# Designing a nanobody against a Prevotella DUF4286 protein

The surface covered by this nanobody belonged to a DUF4286 domain-containing protein from an unclassified Prevotella. It included beta strands bearing valines and aromatic side chains, neighboring helices, and loops with both charged and nonpolar residues.

Target sequence: MILLNTSFHLDSVLRDEFLSWINDVYKPAISSSGNFSDFLFARILEEVGQGVDAYCFQCRSASESDAKDWRDNAGVKLMSSFARRFPERVVYFTTLMEIL

Starting nanobody: QVQLQQSGGGLVQAGGSLRLSCAASGRTIFVPAIGWFRQAPGKEREFVGGIDKITGSTTYADSVRGRFTISRDDAKATVYLQMNSLKPEDTAVYYCATGRSSDYIDDPSRMTIWGQGTQVTVSS

Structure prediction before any mutation:
């Protein structure tokens, strides 16, 4: 079982706009692929920097190749649009993991 | 809001060494990675090497692997490119760059902030 984790760090002033984007754009996009299940969206409570909020979005895939294919195709396009929407004061990174 | 200031470079004989610096200023928490790129006259910009500032992991282009080393000084918000065993084909303008993610550190189209460039010339 594969875990796809995307971590987001953002200026806290962007919280409401970011949460709207997650609900209105990101969740529908990754759900529509049909490759993922068990979605989890959480705020990271550990401090990463003053005035910075951190979040993670996780989902499961039964196939490493399907998860990589989505990340490298539709996922790239989606995260590029995220970067254009929030061109400053945000960063993200994506990690593929195997659930042991 | 984030700026990258480059320093170092110059003229060196083949087999010599140079160290380039890339200093970040502004809210450096939003600098997730630094990539080094170079552009020779009449050629496309190409990836040289990069560092993920979260994990510390480094990646190098095959053409420089074993000769170039990337390091950092977090107190100075600075990344270094140590270039050893330089060859004439290393002659180029070198750029450091960052984007919104440590993903795709080797893709110049993903970079949103660029340093001003530093000329490196290797004579034979």

Nothing was measured in a lab: the structures and all changes in binding were computed predictions. Residues are numbered sequentially along each chain, not by an antibody scheme.

At the start, the nanobody's CDR1 loop placed R27 against target D11, and F30 among target L10, V52 and V91. Its CDR3 ran along the target strand from Y92 to T94 and reached the helical residue V76. Each variant was made from, and compared with, the best design so far.

1. I54R/R110M. I54 in CDR2 had no steady partner, and R110 in CDR3 only grazed target V76 and S80. The variant was predicted to bind better, and both mutations were kept. R54 lay against target F93, and M110 against target V76. Methionine suits a nonpolar neighbor and arginine can rest on an aromatic ring, so either could have helped.

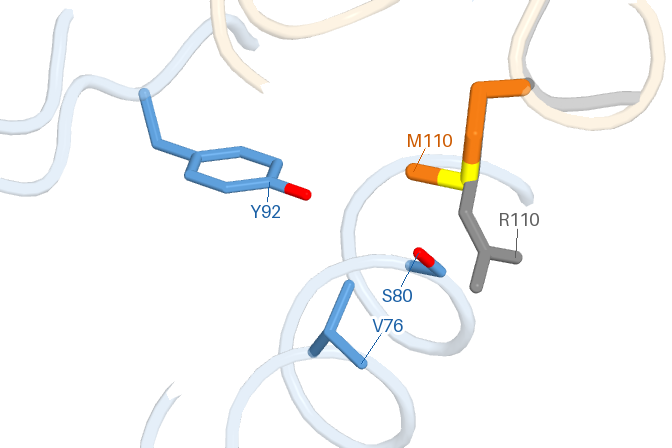
R110M, with the old side chain in gray, the new one in orange, and target V76, S80 and Y92 in blue. In every panel, a dashed line is a polar contact in that particular model; the text counts only contacts that most of the models share.

2. F30L/I113L. F30 was nestled among target L10, V52 and E88 through V91, while I113 in CDR3 leaned on target E88. Predicted binding was far worse, and the variant could not be placed reliably on the target. Both side chains remained hydrophobic, suggesting that shape mattered: leucine may have been a poor substitute for the broad, flat ring.

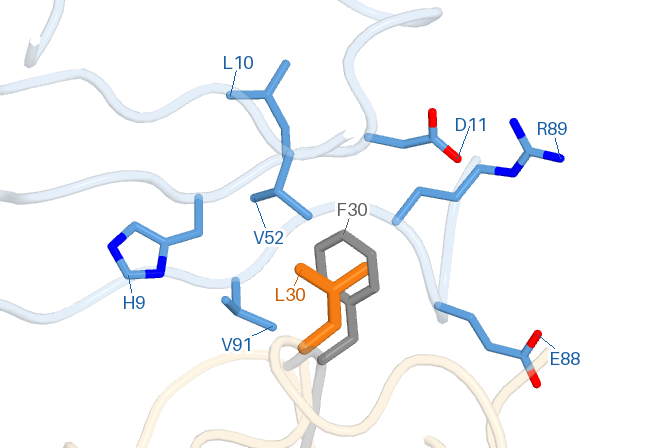
F30L with target H9, L10, D11, V52, E88, R89 and V91.

3. R54I/Y104N. R54 rested on target F93, and Y104 in CDR3 hydrogen-bonded to target D72 while covering V76. This pair was predicted to bind worse. The restored I54 still met F93, but N104 lost the hydrogen bond and scarcely reached V76. Asparagine was probably too short to do the tyrosine's job, though the reversal at 54 may have contributed.

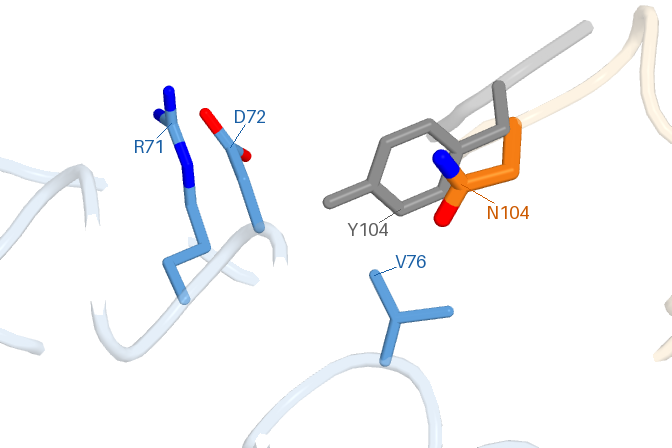
Y104N with target R71, D72 and V76.

4. F30D/S101F. F30 occupied the patch around target L10 and V91, and S101 in CDR3 sat against target Y92, hydrogen-bonding to its backbone. The variant was predicted to bind far worse, with no dependable bound structure. Aspartate would bring a charge into partly nonpolar surroundings, while phenylalanine would replace a small hydrogen-bonding group with bulk. Either could have been responsible.

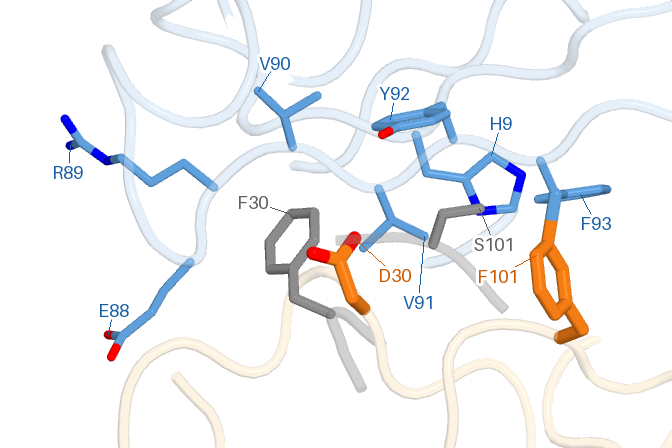
F30D/S101F with target H9 and E88 through F93.

5. I29N/F30R. In CDR1, I29 lightly brushed target H9, V48, V52 and V91, next to the more closely held F30. The prediction was for far worse binding, and the nanobody's position became uncertain. Making both neighbors polar probably stripped the loop of the hydrophobic surface that matched the target's valines.

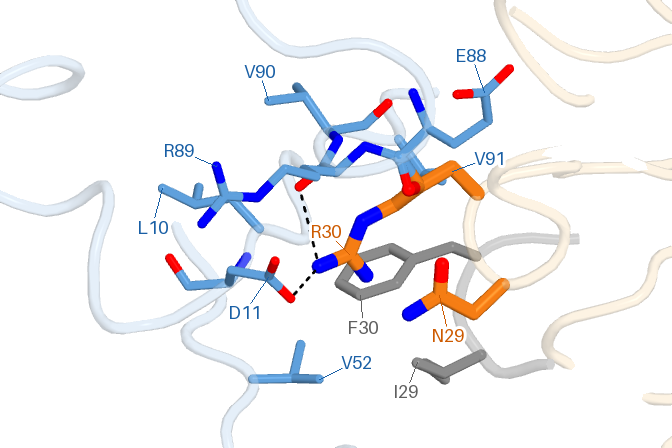
I29N/F30R with target L10, D11, V52 and E88 through V91.

6. I29F/R100Q. I29 only skimmed its patch, while R100 in CDR3 touched target A83 and paired backbone to backbone with target Y92. This variant was predicted to bind better and became the best design so far. F29 settled against target H9, V48 and V52. Q100 kept the arginine's contacts and added hydrogen bonds to the target backbone at A83, R84, F86 and V90. The ring likely filled spare room, and glutamine's amide, both a donor and an acceptor, seemed suited to the exposed backbone. Their contributions could not be separated.

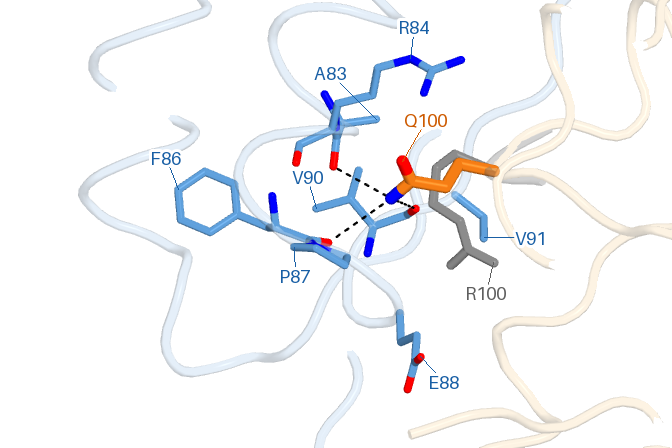
R100Q with target A83, R84, F86, P87, E88, V90 and V91.

7. S102A/Y104L. S102 in CDR3 made glancing contact with target Y92 and F93. Y104 lay against target D72 and V76, hydrogen-bonding to D72 and the backbone of target R71. Binding was predicted to be worse. A102 remained peripheral, and L104 kept only the V76 contact. As with asparagine, the likely lesson was that tyrosine offered both a nonpolar ring and a far-reaching hydroxyl.

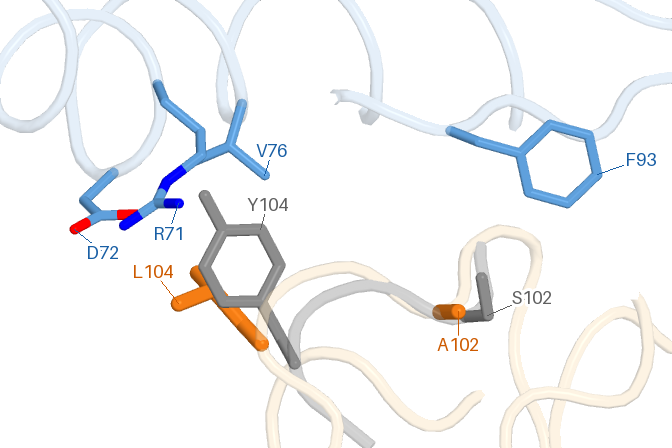
S102A/Y104L with target R71, D72, V76 and F93.

8. F30E/S101I. F30 sat between target L10 and the stretch from E88 to V91, and S101 bonded to the backbone of target Y92. The pair was predicted to bind far worse, and no trustworthy complex emerged. Glutamate may have been unwelcome near the target's acidic D11 and E88, and branched isoleucine had no hydroxyl to replace the serine's.

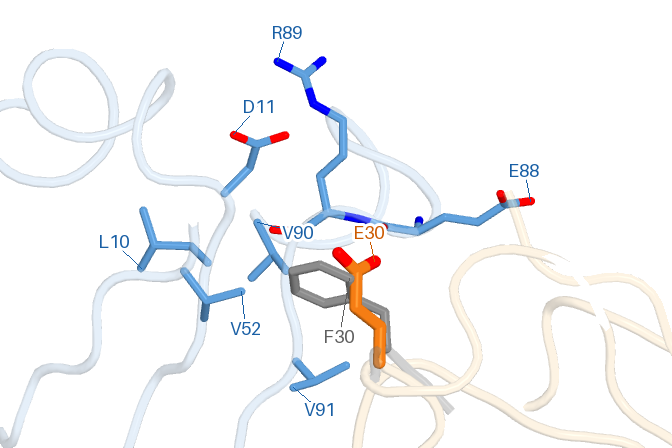
F30E, laid onto the earlier design's pose, with target L10, D11, V52 and E88 through V91.

9. S101M/M110E. These CDR3 residues contacted target Y92 and V76, respectively. Modelled binding was far worse, without a reliable placement from which to read contacts. Methionine may have crowded the strand where serine fitted, and glutamate would have set a charge beside the valine.

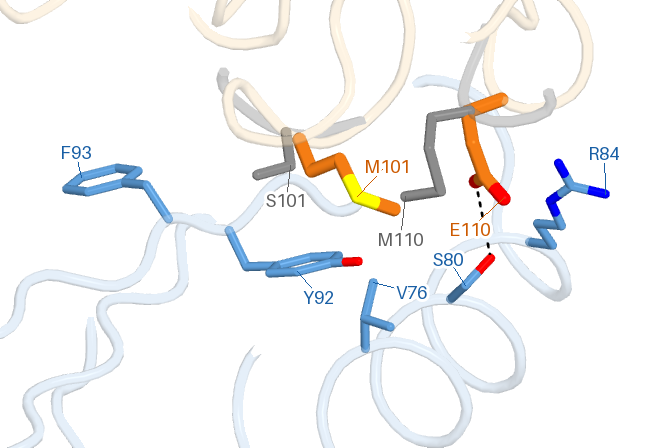
S101M/M110E with target V76, S80, R84, Y92 and F93.

10. F30Q/S109N. F30 covered the patch around target L10 and V91, while S109 in CDR3 used its backbone to hydrogen-bond with target R84. The variant was predicted to bind worse. N109 preserved that bond, but Q30 only grazed target H9 and V91. Nanobody F29 also lost target V48, and Q100 lost its bond to R84. The missing ring was the likelier cause, although the contacts did not explain why this variant suffered less than the one carrying F30L.

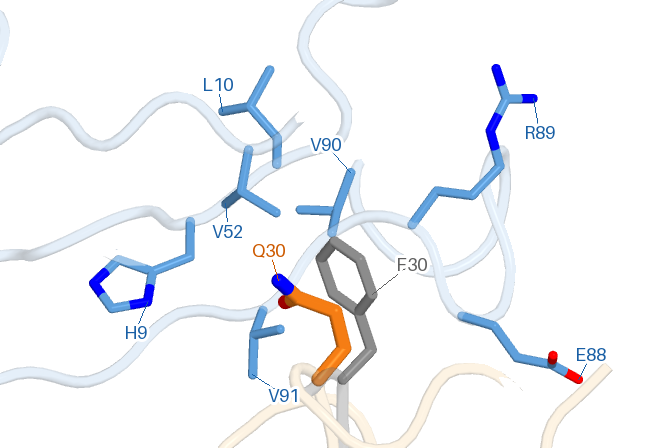
F30Q with target H9, L10, V52 and E88 through V91.

11. F29Y/I113S. F29 rested on target H9, V48 and V52, and I113 on target E88. Together the mutations gave worse predicted binding. Y29 kept both valines and hydrogen-bonded to H9 and the V48 backbone, while S113 hardly reached E88. The new bonds may not have repaid the cost of taking a hydroxyl out of water, or losing the isoleucine may have outweighed them.

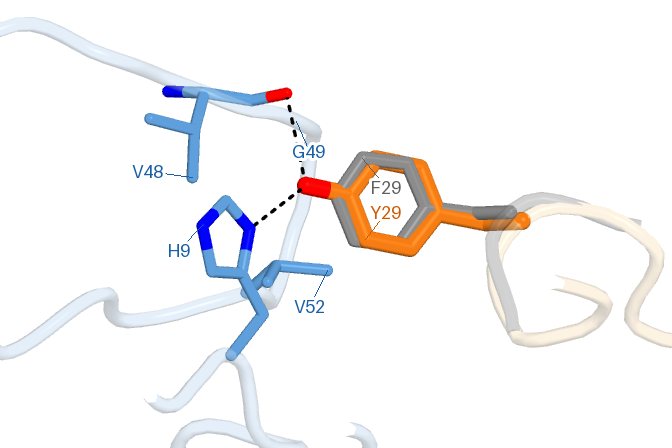
F29Y with target H9, V48, G49 and V52.

12. F30Y/D52N. F30 contacted target L10, V52 and E88 through V91, whereas the nanobody's D52, in CDR2, had no lasting contact. The variant was predicted to bind better, and both mutations were carried forward. Y30 retained the ring's contacts except V52 and hydrogen-bonded to the backbone of target D11. Nanobody R27 gained a bond to the backbone of target E88. A ring with an added polar anchor was a plausible explanation. N52 still had no steady partner, but removing a charge could have mattered indirectly.

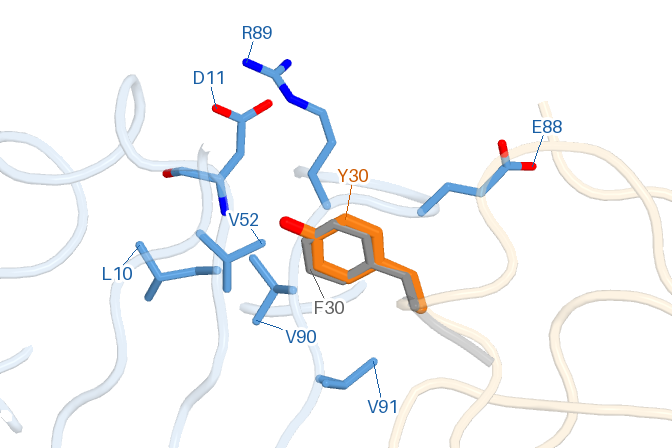
F30Y with target L10, D11, V52 and E88 through V91.

13. R27Q/M111Q. R27 formed a salt bridge with target D11 and bonded to the backbone of target E88, while M111 in CDR3 made no consistent contact. Predicted binding was worse. Q27 lost both interactions and merely brushed E88, and Q111 found no partner. The shorter, neutral residue at 27 probably accounted for this, though an effect of M111Q on loop shape remained possible.

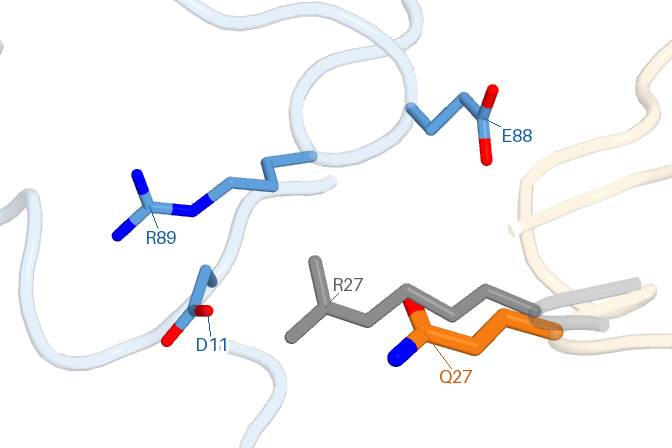
R27Q with target D11, E88 and R89.

14. Y30T/S102L. Y30 spanned target L10, D11 and E88 through V91, while S102 only skimmed target Y92 and F93. This variant was predicted to bind far worse. T30 held only E88, and nanobody F29 lost target H9 and V48. L102 gained contact with F93 and a backbone pairing with Y92, apparently too little to offset the disruption across CDR1.

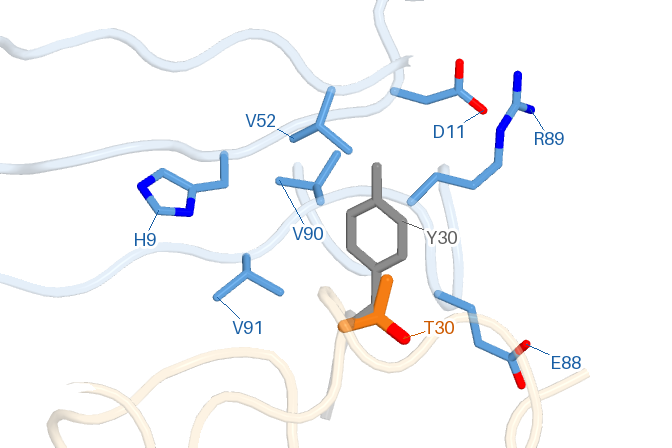
Y30T with target H9, D11, V52 and E88 through V91.

15. F29A/T112W. F29 covered target H9, V48 and V52, and T112 in CDR3 was just within reach of target R84. The result was far worse predicted binding. A29 only grazed target V52 and V91. W112 met target P87 and E88, but nanobody Q100 and S109 lost their bonds to R84, and M110 left target V76. Alanine likely left a gap, while tryptophan may have displaced CDR3.

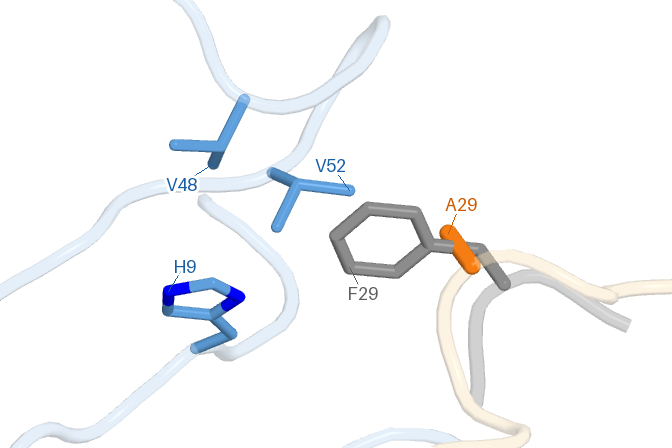
F29A with target H9, V48 and V52.

16. S109W/T112W. Both original residues lay near target R84, with S109 bonding through its backbone and T112 making faint contact. The variant was predicted to bind far worse and had no convincing bound arrangement. Two large rings may simply not have fitted beside this helix.

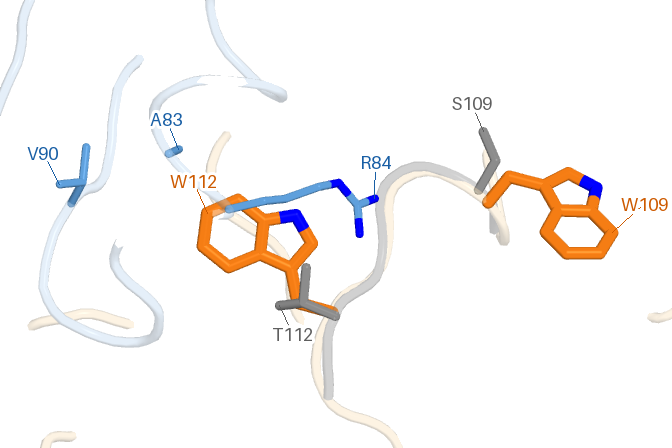
S109W/T112W, laid onto the earlier design's pose, with target A83, R84 and V90.

The best design overall was variant 12, carrying I29F/F30Y/D52N/I54R/R100Q/R110M. It was predicted to bind far better than the starting nanobody, and its interface was modelled with confidence.

Final nanobody: QVQLQQSGGGLVQAGGSLRLSCAASGRTFYVPAIGWFRQAPGKEREFVGGINKRTGSTTYADSVRGRFTISRDDAKATVYLQMNSLKPEDTAVYYCATGQSSDYIDDPSMMTIWGQGTQVTVSS

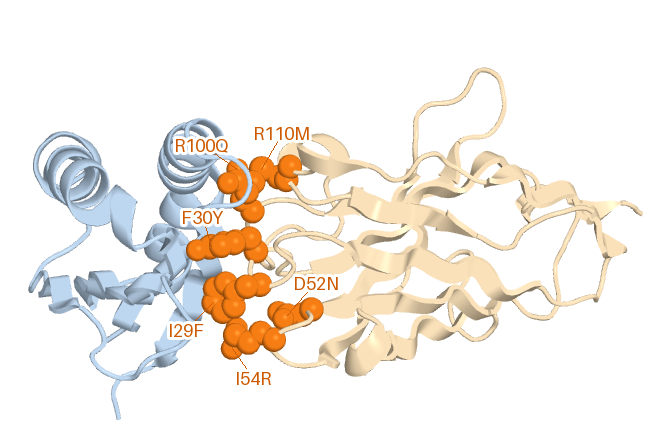
The final complex, with the target in pale blue, the nanobody in pale orange, and side chains that differ from the start as orange spheres.

Because mutations came in pairs, the preferences at individual positions remained inferences. In CDR1, the predictions favored neighboring aromatic rings: phenylalanine at 29 against target H9, V48 and V52, and tyrosine at 30 against target L10 and E88 through V91, with a hydrogen bond to the target backbone at D11. Arginine at 27 complemented the charge of D11.

In CDR3, they favored glutamine at 100 and a small serine at 101 for bonding to the target backbone, tyrosine at 104 for reaching target R71, D72 and V76, and nonpolar methionine and isoleucine at 110 and 113. Nanobody D103, which was never varied, held target F93 and T94, and R54 in CDR2 also rested on F93.

The predictions disfavored variants that removed a ring at 29, 30 or 104, neutralized 27, enlarged 101, or put glutamate at 110 or tryptophan at 109 or 112. They favored keeping the aromatic contacts and the hydrogen bonds to the target backbone intact, and adding new contacts around them.